# Designing a minibinder against an Imm-5-like domain-containing protein

Target, from a marine sediment metagenome: MIYTTGEELQKHRIPNDIFEHLTTNVPDYNPASKISMLQIIEISGLDVAIWALRAIIGKKKKRKIALEFTIACAEHVLPEFEKDHPNDVRPHKAIEAAKKVLESDTEKNRIMALLAGDVAASSPSCMTAYHAAFTAAASVSPVFAANASARSTGRNWQKTKLIEIIEKY

Starting binder, 83 residues: MSLKELLKDHSSPDVPPLSSEIVIELEKGNYSEVEKLLIKRAVDNMPREKLEIFREIILESKDDLEEEMYNLIISFIDEKLRQ

Here is the predicted structure of the unmutated complex.
């Protein structure tokens, strides 16, 4: 189960109105109670859940979930870019480099992803190039990259994908 | 994808060239230094509008970043925004 707590959410300074709405709808809530990410999606919706990625308990799980979501966002928009620019493989290479970090999180793989993202940022489509660059930047902070990527892709698809990622754990 | 192939991609005319410092540190395997240089390069190449959004996201993510890295990224962003 992927979860946070009221204490962890407040450590990250969750807005008071969002916190009150969420915790009012958690059965038998106390500050140490586990609040699953699925509960946050259901009670407070996608935007709050994407924000709450920063408060996931478990540093390794937090990083992996955020990186998977970032990669998924980039993959979602990649076919549209490739239709318009079939000979520009730089966004695809950046996504593959980020997947390598997901498989084996080494310093070298992080650098390869940053380099690939830097090249991909020169691609002519600003939306796809931005996702590729943020995918590569995931080596720095996947939670940050996940939040940035979410702003540039469709909302309904993002909710379904985030649930799929969370349910694998 | 090899490092050589990726460095060739950085030679493309539409990609800002890598500084000699980045290439030297890469060849030495000084990945921590390369990471800092590549983050600065990314910040320096962001359009101002996107950089302002990036700054707000970094501020909100302070607790998710190592203190040294957080301070460095904010310093890079603020230096660029003063230009």
């Amino acid at each position: 189960m992927i979860y946070t707590t009221g204490e962890e959410l407040q450590k990250h300074r969750i807005p008071n109105d969002i916190f009150e709405h969420l915790t009012t709808n958690v059965p038998d809530y106390n500050p140490a109670s586990k609040i699953s990410m699925l509960q946050i999606i259901e009670i407070s919706g996608l935007d709050v859940a994407i924000w709450a990625l920063r408060a996931i308990i478990g540093k390794k799980k937090k990083r992996k979930i955020a990186l998977e979501f970032t990669i998924a966002c980039a993959e979602h928009v990649l076919p549209e870019f490739e239709k318009d620019h079939p000979n520009d493989v730089r966004p695809h290479k950046a996504i593959e480099a980020a997947k390598k970090v997901l498989e084996s999180d080494t310093e070298k793989n992080r650098i390869m992803a940053l380099l690939a993202g830097d090249v991909a940022a020169s691609s002519p489509s600003c939306m796809t190039a931005y996702h590729a660059a943020f995918t590569a930047a995931a080596s720095v902070s996947p939670v940050f990259a996940a939040n940035a990527s979410a702003r540039s892709t469709g909302r309904n698809w993002q909710k379904t994908k985030l649930i799929e990622i969370i349910e694998k754990y | 994808m090899s490092l050589k192939e990726l460095l060739k991609d950085h030679s493309s005319p539409d990609v800002p060239p890598l500084s000699s410092e980045i290439v030297i540190e890469l060849e030495k395997g000084n990945y921590s230094e390369v990471e800092k240089l590549l983050i600065k390069r990314a910040v320096d190449n962001m359009p101002r509008e996107k950089l302002e959004i990036f700054r707000e996201i970094i501020l909100e993510s302070k607790d998710d970043l190592e203190e040294e890295m957080y301070n460095l990224i904010i310093s890079f962003i603020d230096e660029k925004l003063r230009q």

The site centres on a target helix whose I111, M112, L114, L115, A116 and V119 form a hydrophobic strip beside the acidic D118. The target also offers basic K62, R90 and K93 and aromatic F134 and F144.

All structures and changes in binding here are predicted, not measured. Each mutant is made from the best design so far, and its mutations carry forward only where stated.

## I57->Q

Binder I57, in helix 4, rests against target F144 and R151. Where is this mutant predicted to land relative to the starting design?

Result: Above it, and Q57 carries forward. Glutamine keeps only the F144 contact, while binder L65 gains target V140. A polar side chain may suit this spot better.

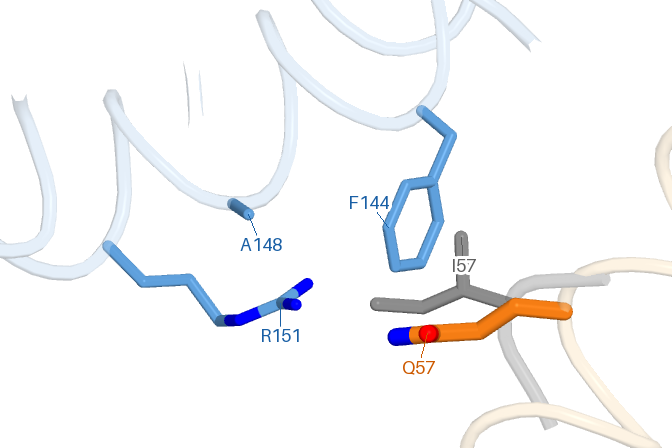
I57->Q is shown with target F144, A148 and R151, with the old side chain gray, the new orange and target residues blue. In every panel, a dashed line is a polar contact in that particular model; a bond that most other predictions lack is treated as absent in the text.

## E35->K/N45->R

In helix 3, binder E35 touches target I111, and binder N45 has no steady partner. Is the predicted effect beneficial, detrimental or neutral?

Result: Beneficial, and both carry forward. R45 forms a salt bridge with target D118 and hydrogen bonds to its backbone and to target S122. K35 keeps I111 but approaches the target's similarly charged R110. R45 seems the likelier contributor, though neither is tested alone.

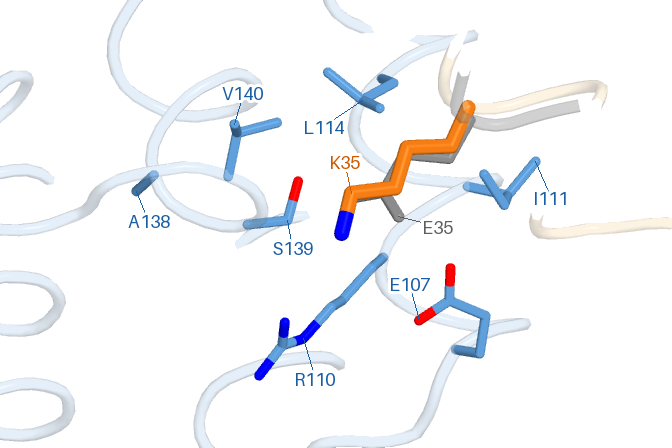
E35->K is shown with target R110, I111 and L114.

## Y31->M/R45->Q

In helix 3, binder Y31 lies against target E107, K108 and I111, while binder R45 holds target D118 and S122. What would these mutations do to binding?

Result: It would probably weaken greatly. M31 loses K108, and Q45 only grazes D118. Losing the ring, the salt bridge or both could be responsible.

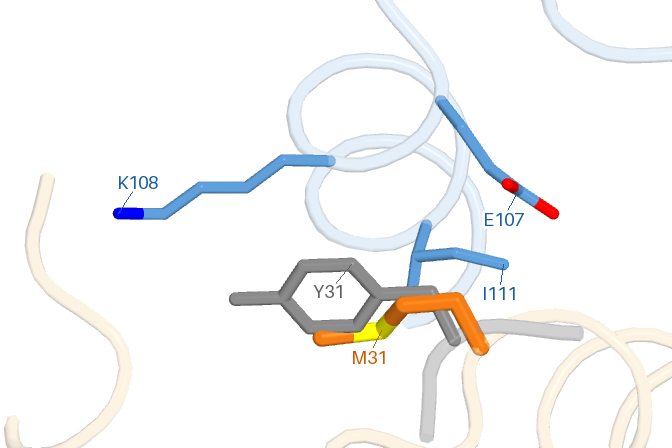
Y31->M is shown with target E107, K108 and I111.

## L18->V/D63->Y

Binder loop residue L18 brushes target L115 and D118, and binder D63, in helix 4, brushes target K11, H12 and R13. Where does this mutant land against the best design so far?

Result: Below it, by prediction. V18 meets L115, and Y63 contacts K11 and hydrogen bonds to R13. However, binder H10 loses target L115 and D118, which may outweigh those gains.

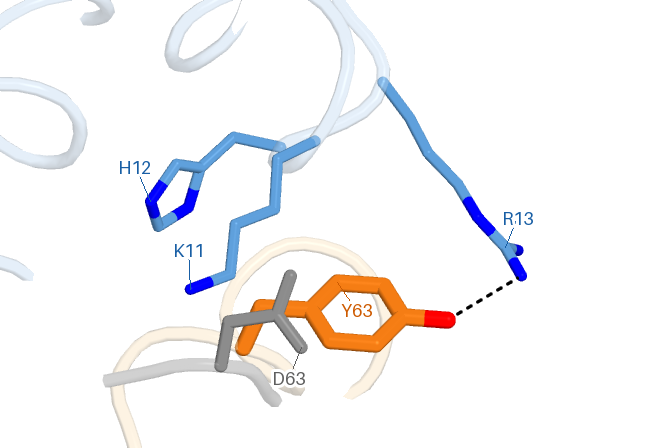
D63->Y is shown with target K11, H12 and R13.

## L7->I/L26->I

Binder L7, in helix 1, has no lasting target contact, while L26, in helix 2, touches target L115. Which predicted label fits: beneficial, detrimental or neutral?

Result: Beneficial, and both carry forward. I7 remains unpartnered and I26 only skims L115, but binder M1 gains target E96 and A97, and binder L3 gains target K108. The pair may act indirectly by reseating the binder's N-terminus.

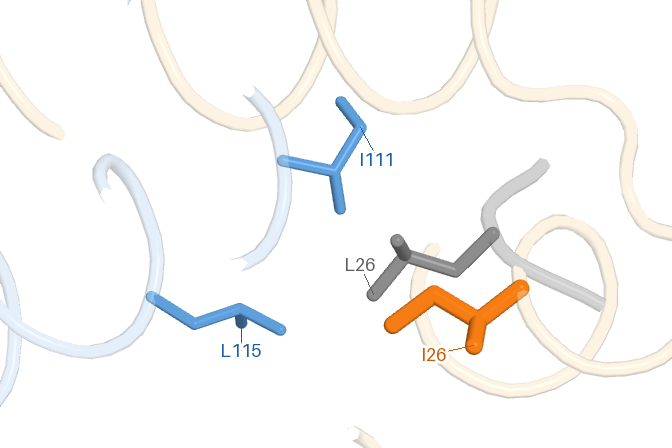
L26->I is shown with target I111 and L115.

## L6->R/S61->R

Binder L6, in helix 1, nestles against target M112, L115 and A116. Binder S61, in helix 4, hydrogen bonds to target S141. How would binding respond to two arginines?

Result: It would likely weaken sharply. No reliable bound arrangement emerges, so contacts cannot explain this. Burying a charge at position 6 is one plausible cause, but R61 may contribute.

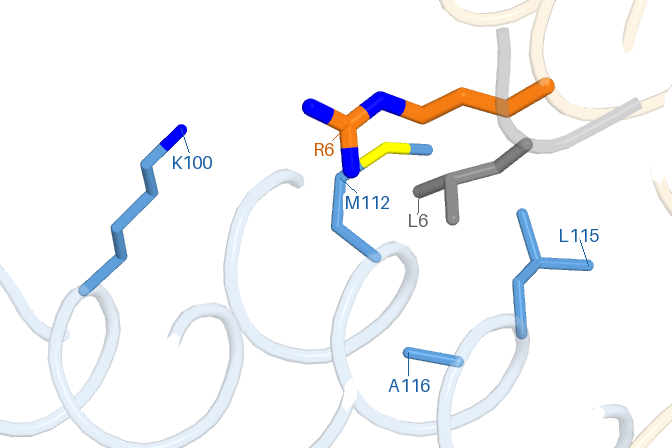
L6->R is shown with target M112, L115 and A116.

## D64->Q

Binder D64, in helix 4, forms a salt bridge with target K62. Where is this mutant predicted to fall relative to the best design so far?

Result: Below it. Q64 touches target R54 instead, which apparently cannot replace the charge pair. Binder M1 and L3 also lose contacts.

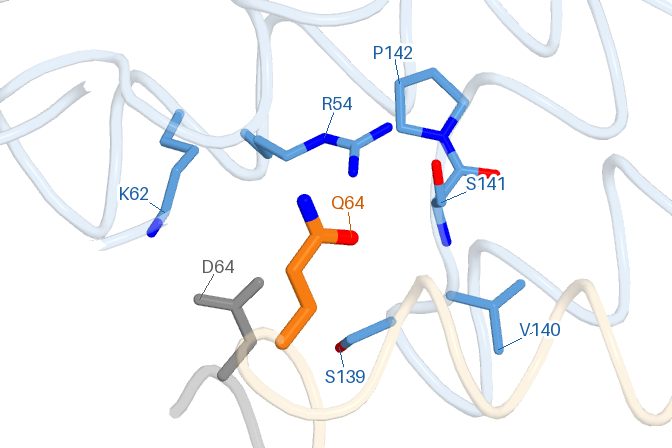
D64->Q is shown with target R54, K62 and S141.

## D64->F

Binder D64, paired with target K62, now becomes aromatic. Is the expected effect beneficial, detrimental or neutral?

Result: Neutral, so D64 stays. F64 lies against target L53, R54, K62, A66, S139, S141 and P142. This broad packing may offset the lost salt bridge in a way glutamine cannot.

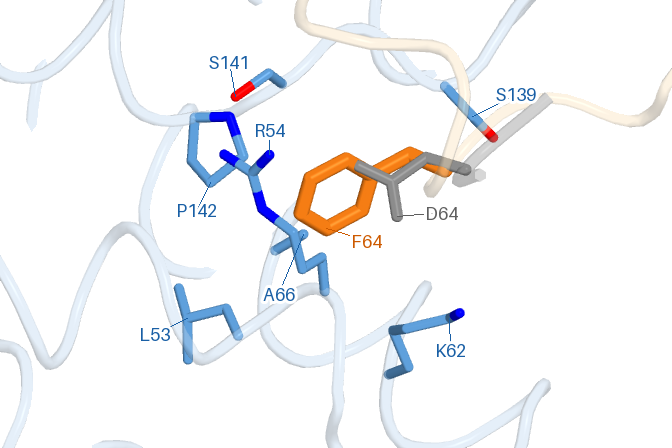
D64->F is shown with target R54, K62 and P142, the old binder overlaid on the new pose.

## D9->K

Binder D9, in helix 1, forms a salt bridge with target K93 and touches target V119. Suppose its charge were reversed: what would happen to binding?

Result: It would probably drop steeply. K9 finds no steady partner, and binder M1 loses target K93, E96 and A97. Repulsion from K93 may dislodge this end of the binder.

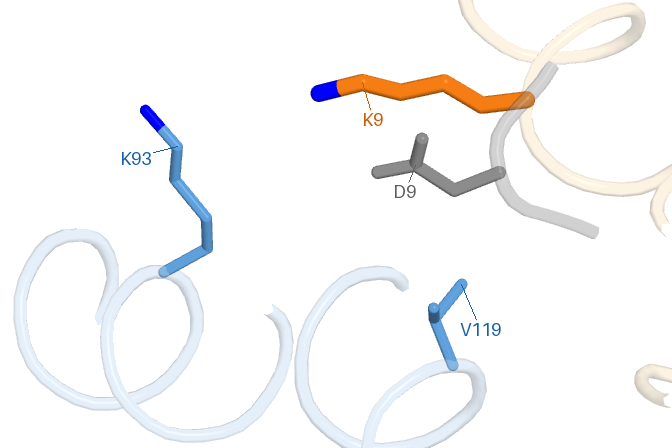
D9->K is shown with target K93 and V119.

## P16->W/Q57->V

Binder loop residue P16 grazes target S122, and binder Q57 touches target V143 and F144. Where does this mutant stand against the best design so far?

Result: Far below it in predicted binding. W16 still only grazes S122, and V57 keeps just F144. Losing proline may loosen the loop, and valine suits helices poorly, but the effects cannot be separated.

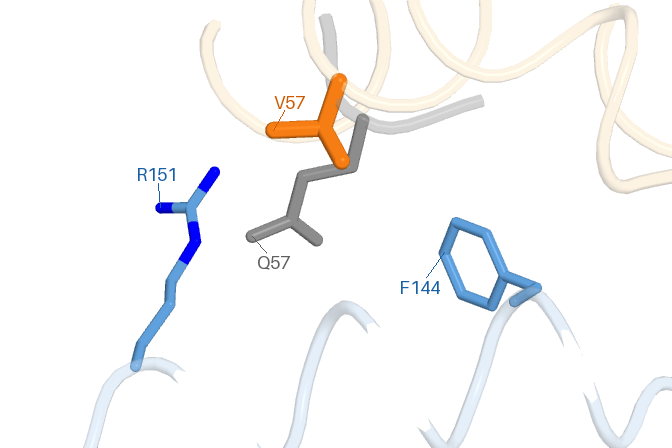
Q57->V is shown with target F144 and R151, the old binder overlaid on the new pose.

## P16->D

Binder P16, lightly touching target S122, now changes alone. Is the prediction beneficial, detrimental or neutral?

Result: Detrimental. D16 has no steady contact, and binder R45 loses its hydrogen bond to the backbone of target D118. Proline's rigidity may matter more than its direct contact.

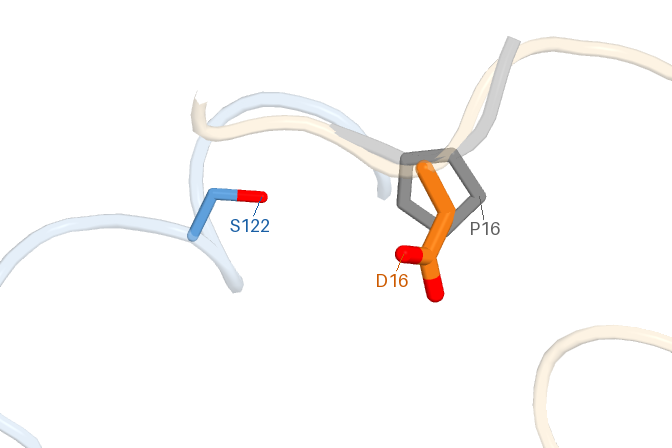
P16->D is shown with target S122.

## V15->S/F54->I

Binder loop residue V15 touches target V119, and binder F54, in helix 4, lies against target F134 and F144. What would become of binding?

Result: It would likely weaken greatly. S15 only skims target R90, V119 and S122, and I54 loses steady contact. Binder M1 and L3 also lose packing. Either mutation could be responsible.

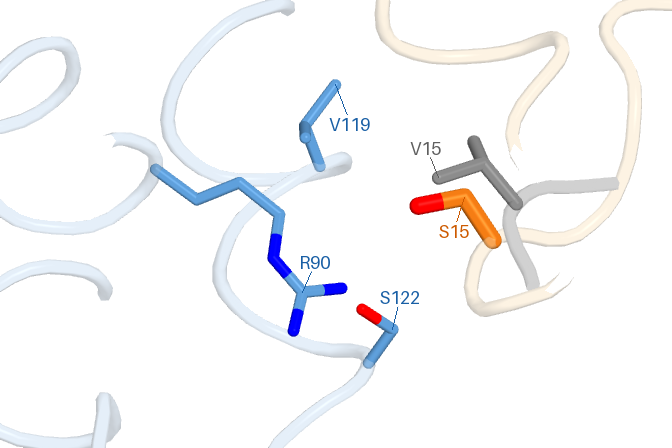
V15->S is shown with target R90, V119 and S122.

## E5->F/L6->I

In helix 1, binder E5 has no steady partner, while L6 meets target M112, L115 and A116. Where does the prediction place this mutant against the best design so far?

Result: Below it. F5 finds no partner, I6 keeps only L115, and binder M1 loses contacts. Isoleucine may fit less well because it branches nearer the backbone, though it is not tested alone.

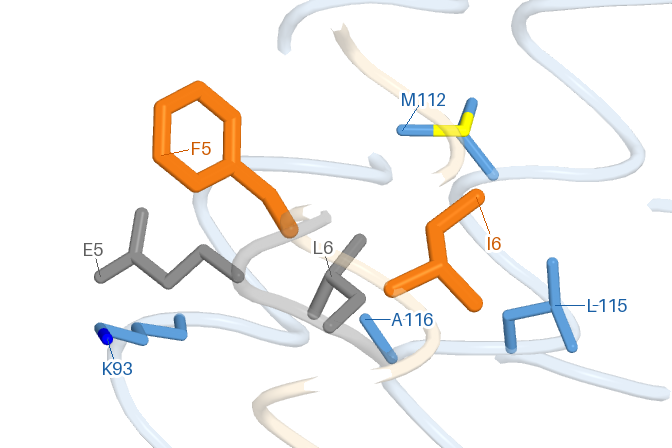
E5->F/L6->I is shown with target K93, M112, L115 and A116.

## M1->A/D14->F

The binder's terminal M1 rests on target K93, E96 and A97. Binder loop residue D14 pairs with target R90 and makes a backbone hydrogen bond with target S122. Are these mutations beneficial, detrimental or neutral?

Result: Strongly detrimental, by prediction. A1 merely brushes target M112, and F14 keeps the hydrogen bond but not the salt bridge. Both losses may matter.

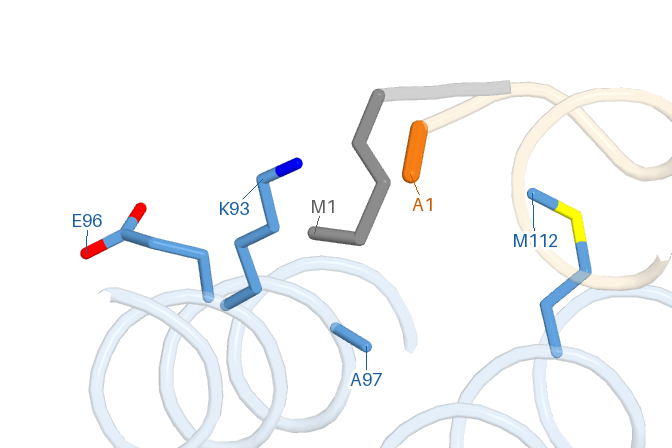
M1->A is shown with target K93, E96, A97 and M112.

## L6->F

Binder L6 sits against target M112, L115 and A116. Suppose phenylalanine replaced it: how would binding change?

Result: It would probably weaken. F6 keeps those partners, but binder M1 loses target E96 and A97, and binder L3 loses target K108. The bulkier ring may shift the N-terminus.

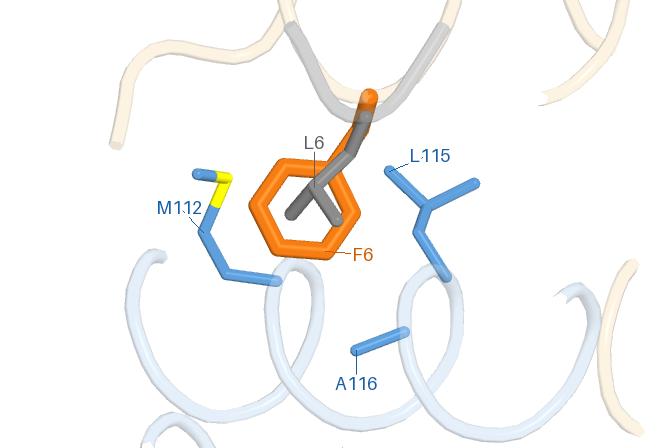
L6->F is shown with target M112, L115 and A116.

## R41->Y

Binder R41, in helix 3, lies against target D118 and forms a salt bridge with it. Where is this mutant expected to land relative to the best design so far?

Result: Far below it. Y41 touches D118 without pairing charges, and binder D14 and R45 lose their hydrogen bonds to target S122. The salt bridge probably organizes this polar network.

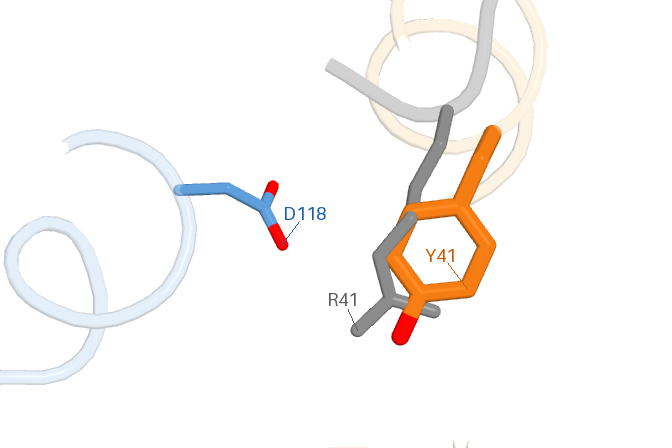
R41->Y is shown with target D118.

## L18->M

Binder loop residue L18 now rests on target L115. Is methionine predicted to be beneficial, detrimental or neutral?

Result: Detrimental. M18 keeps L115, so the local contact offers no explanation. Binder M1, L3 and K35 lose contacts, suggesting a wider shift.

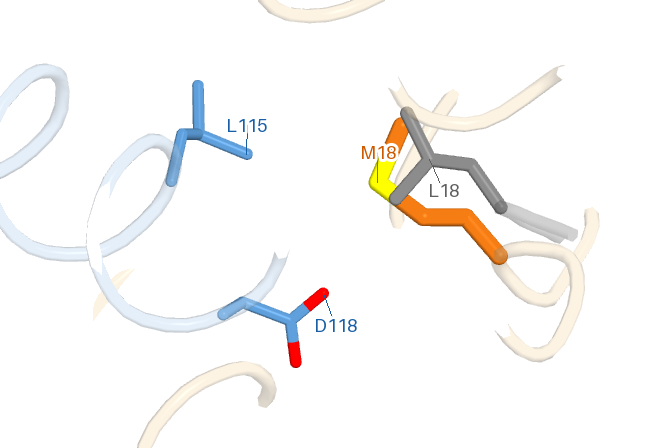
L18->M is shown with target L115 and D118.

## F54->H

Binder F54 lies against target F134 and F144. What would histidine do to binding?

Result: It would likely improve, and H54 is kept. H54 has no steady target contact, but binder D64, L65 and M69 gain target S141, V140 and S139, respectively. The binder may settle closer to this target loop. I54 loses the same aromatic contacts, so that loss alone is unlikely to explain V15->S/F54->I.

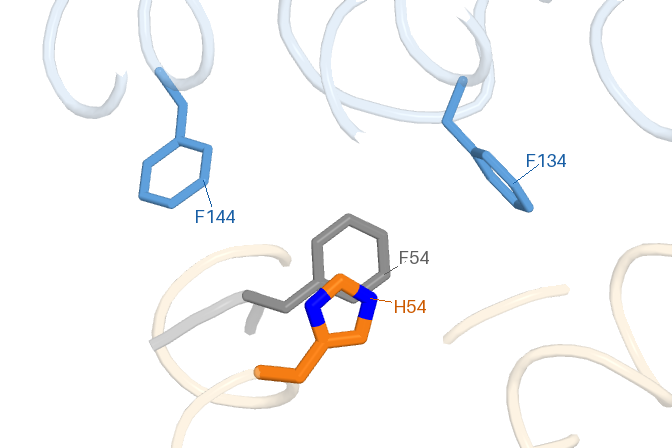
F54->H is shown with target F134 and F144.

## The final design

The best design overall carries L7->I/L26->I/E35->K/N45->R/F54->H/I57->Q. It is predicted to bind far better than the start, with a confidently modelled interface.

Final binder: MSLKELIKDHSSPDVPPLSSEIVIEIEKGNYSEVKKLLIKRAVDRMPREKLEIHREQILESKDDLEEEMYNLIISFIDEKLRQ

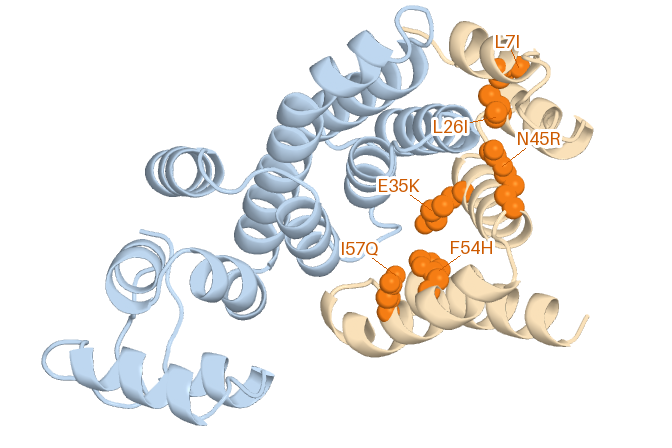
The final complex is shown with the target pale blue, the binder pale orange and mutated side chains as orange spheres.

## What this target wants

The predictions favor hydrophobic cover for the target's central helix from binder L3, L6, Y31, V34, L38 and I39. Shape matters: leucine outperforms phenylalanine at position 6 and methionine at 18. Many poorer mutants loosen binder M1, suggesting that a well-seated N-terminus helps.

Around this core, they favor complementary charges: binder R41 and R45 against target D118, and binder D9, D14 and D64 against target K93, R90 and K62, respectively. Single mutations support positions 9, 41 and 64, although phenylalanine serves about equally at 64. Near the target's aromatic patch, they favor polar H54 and Q57 on the binder.

They argue against a positive charge at binder position 9, losing arginine at 41, or replacing P16, even though that proline hardly meets the target.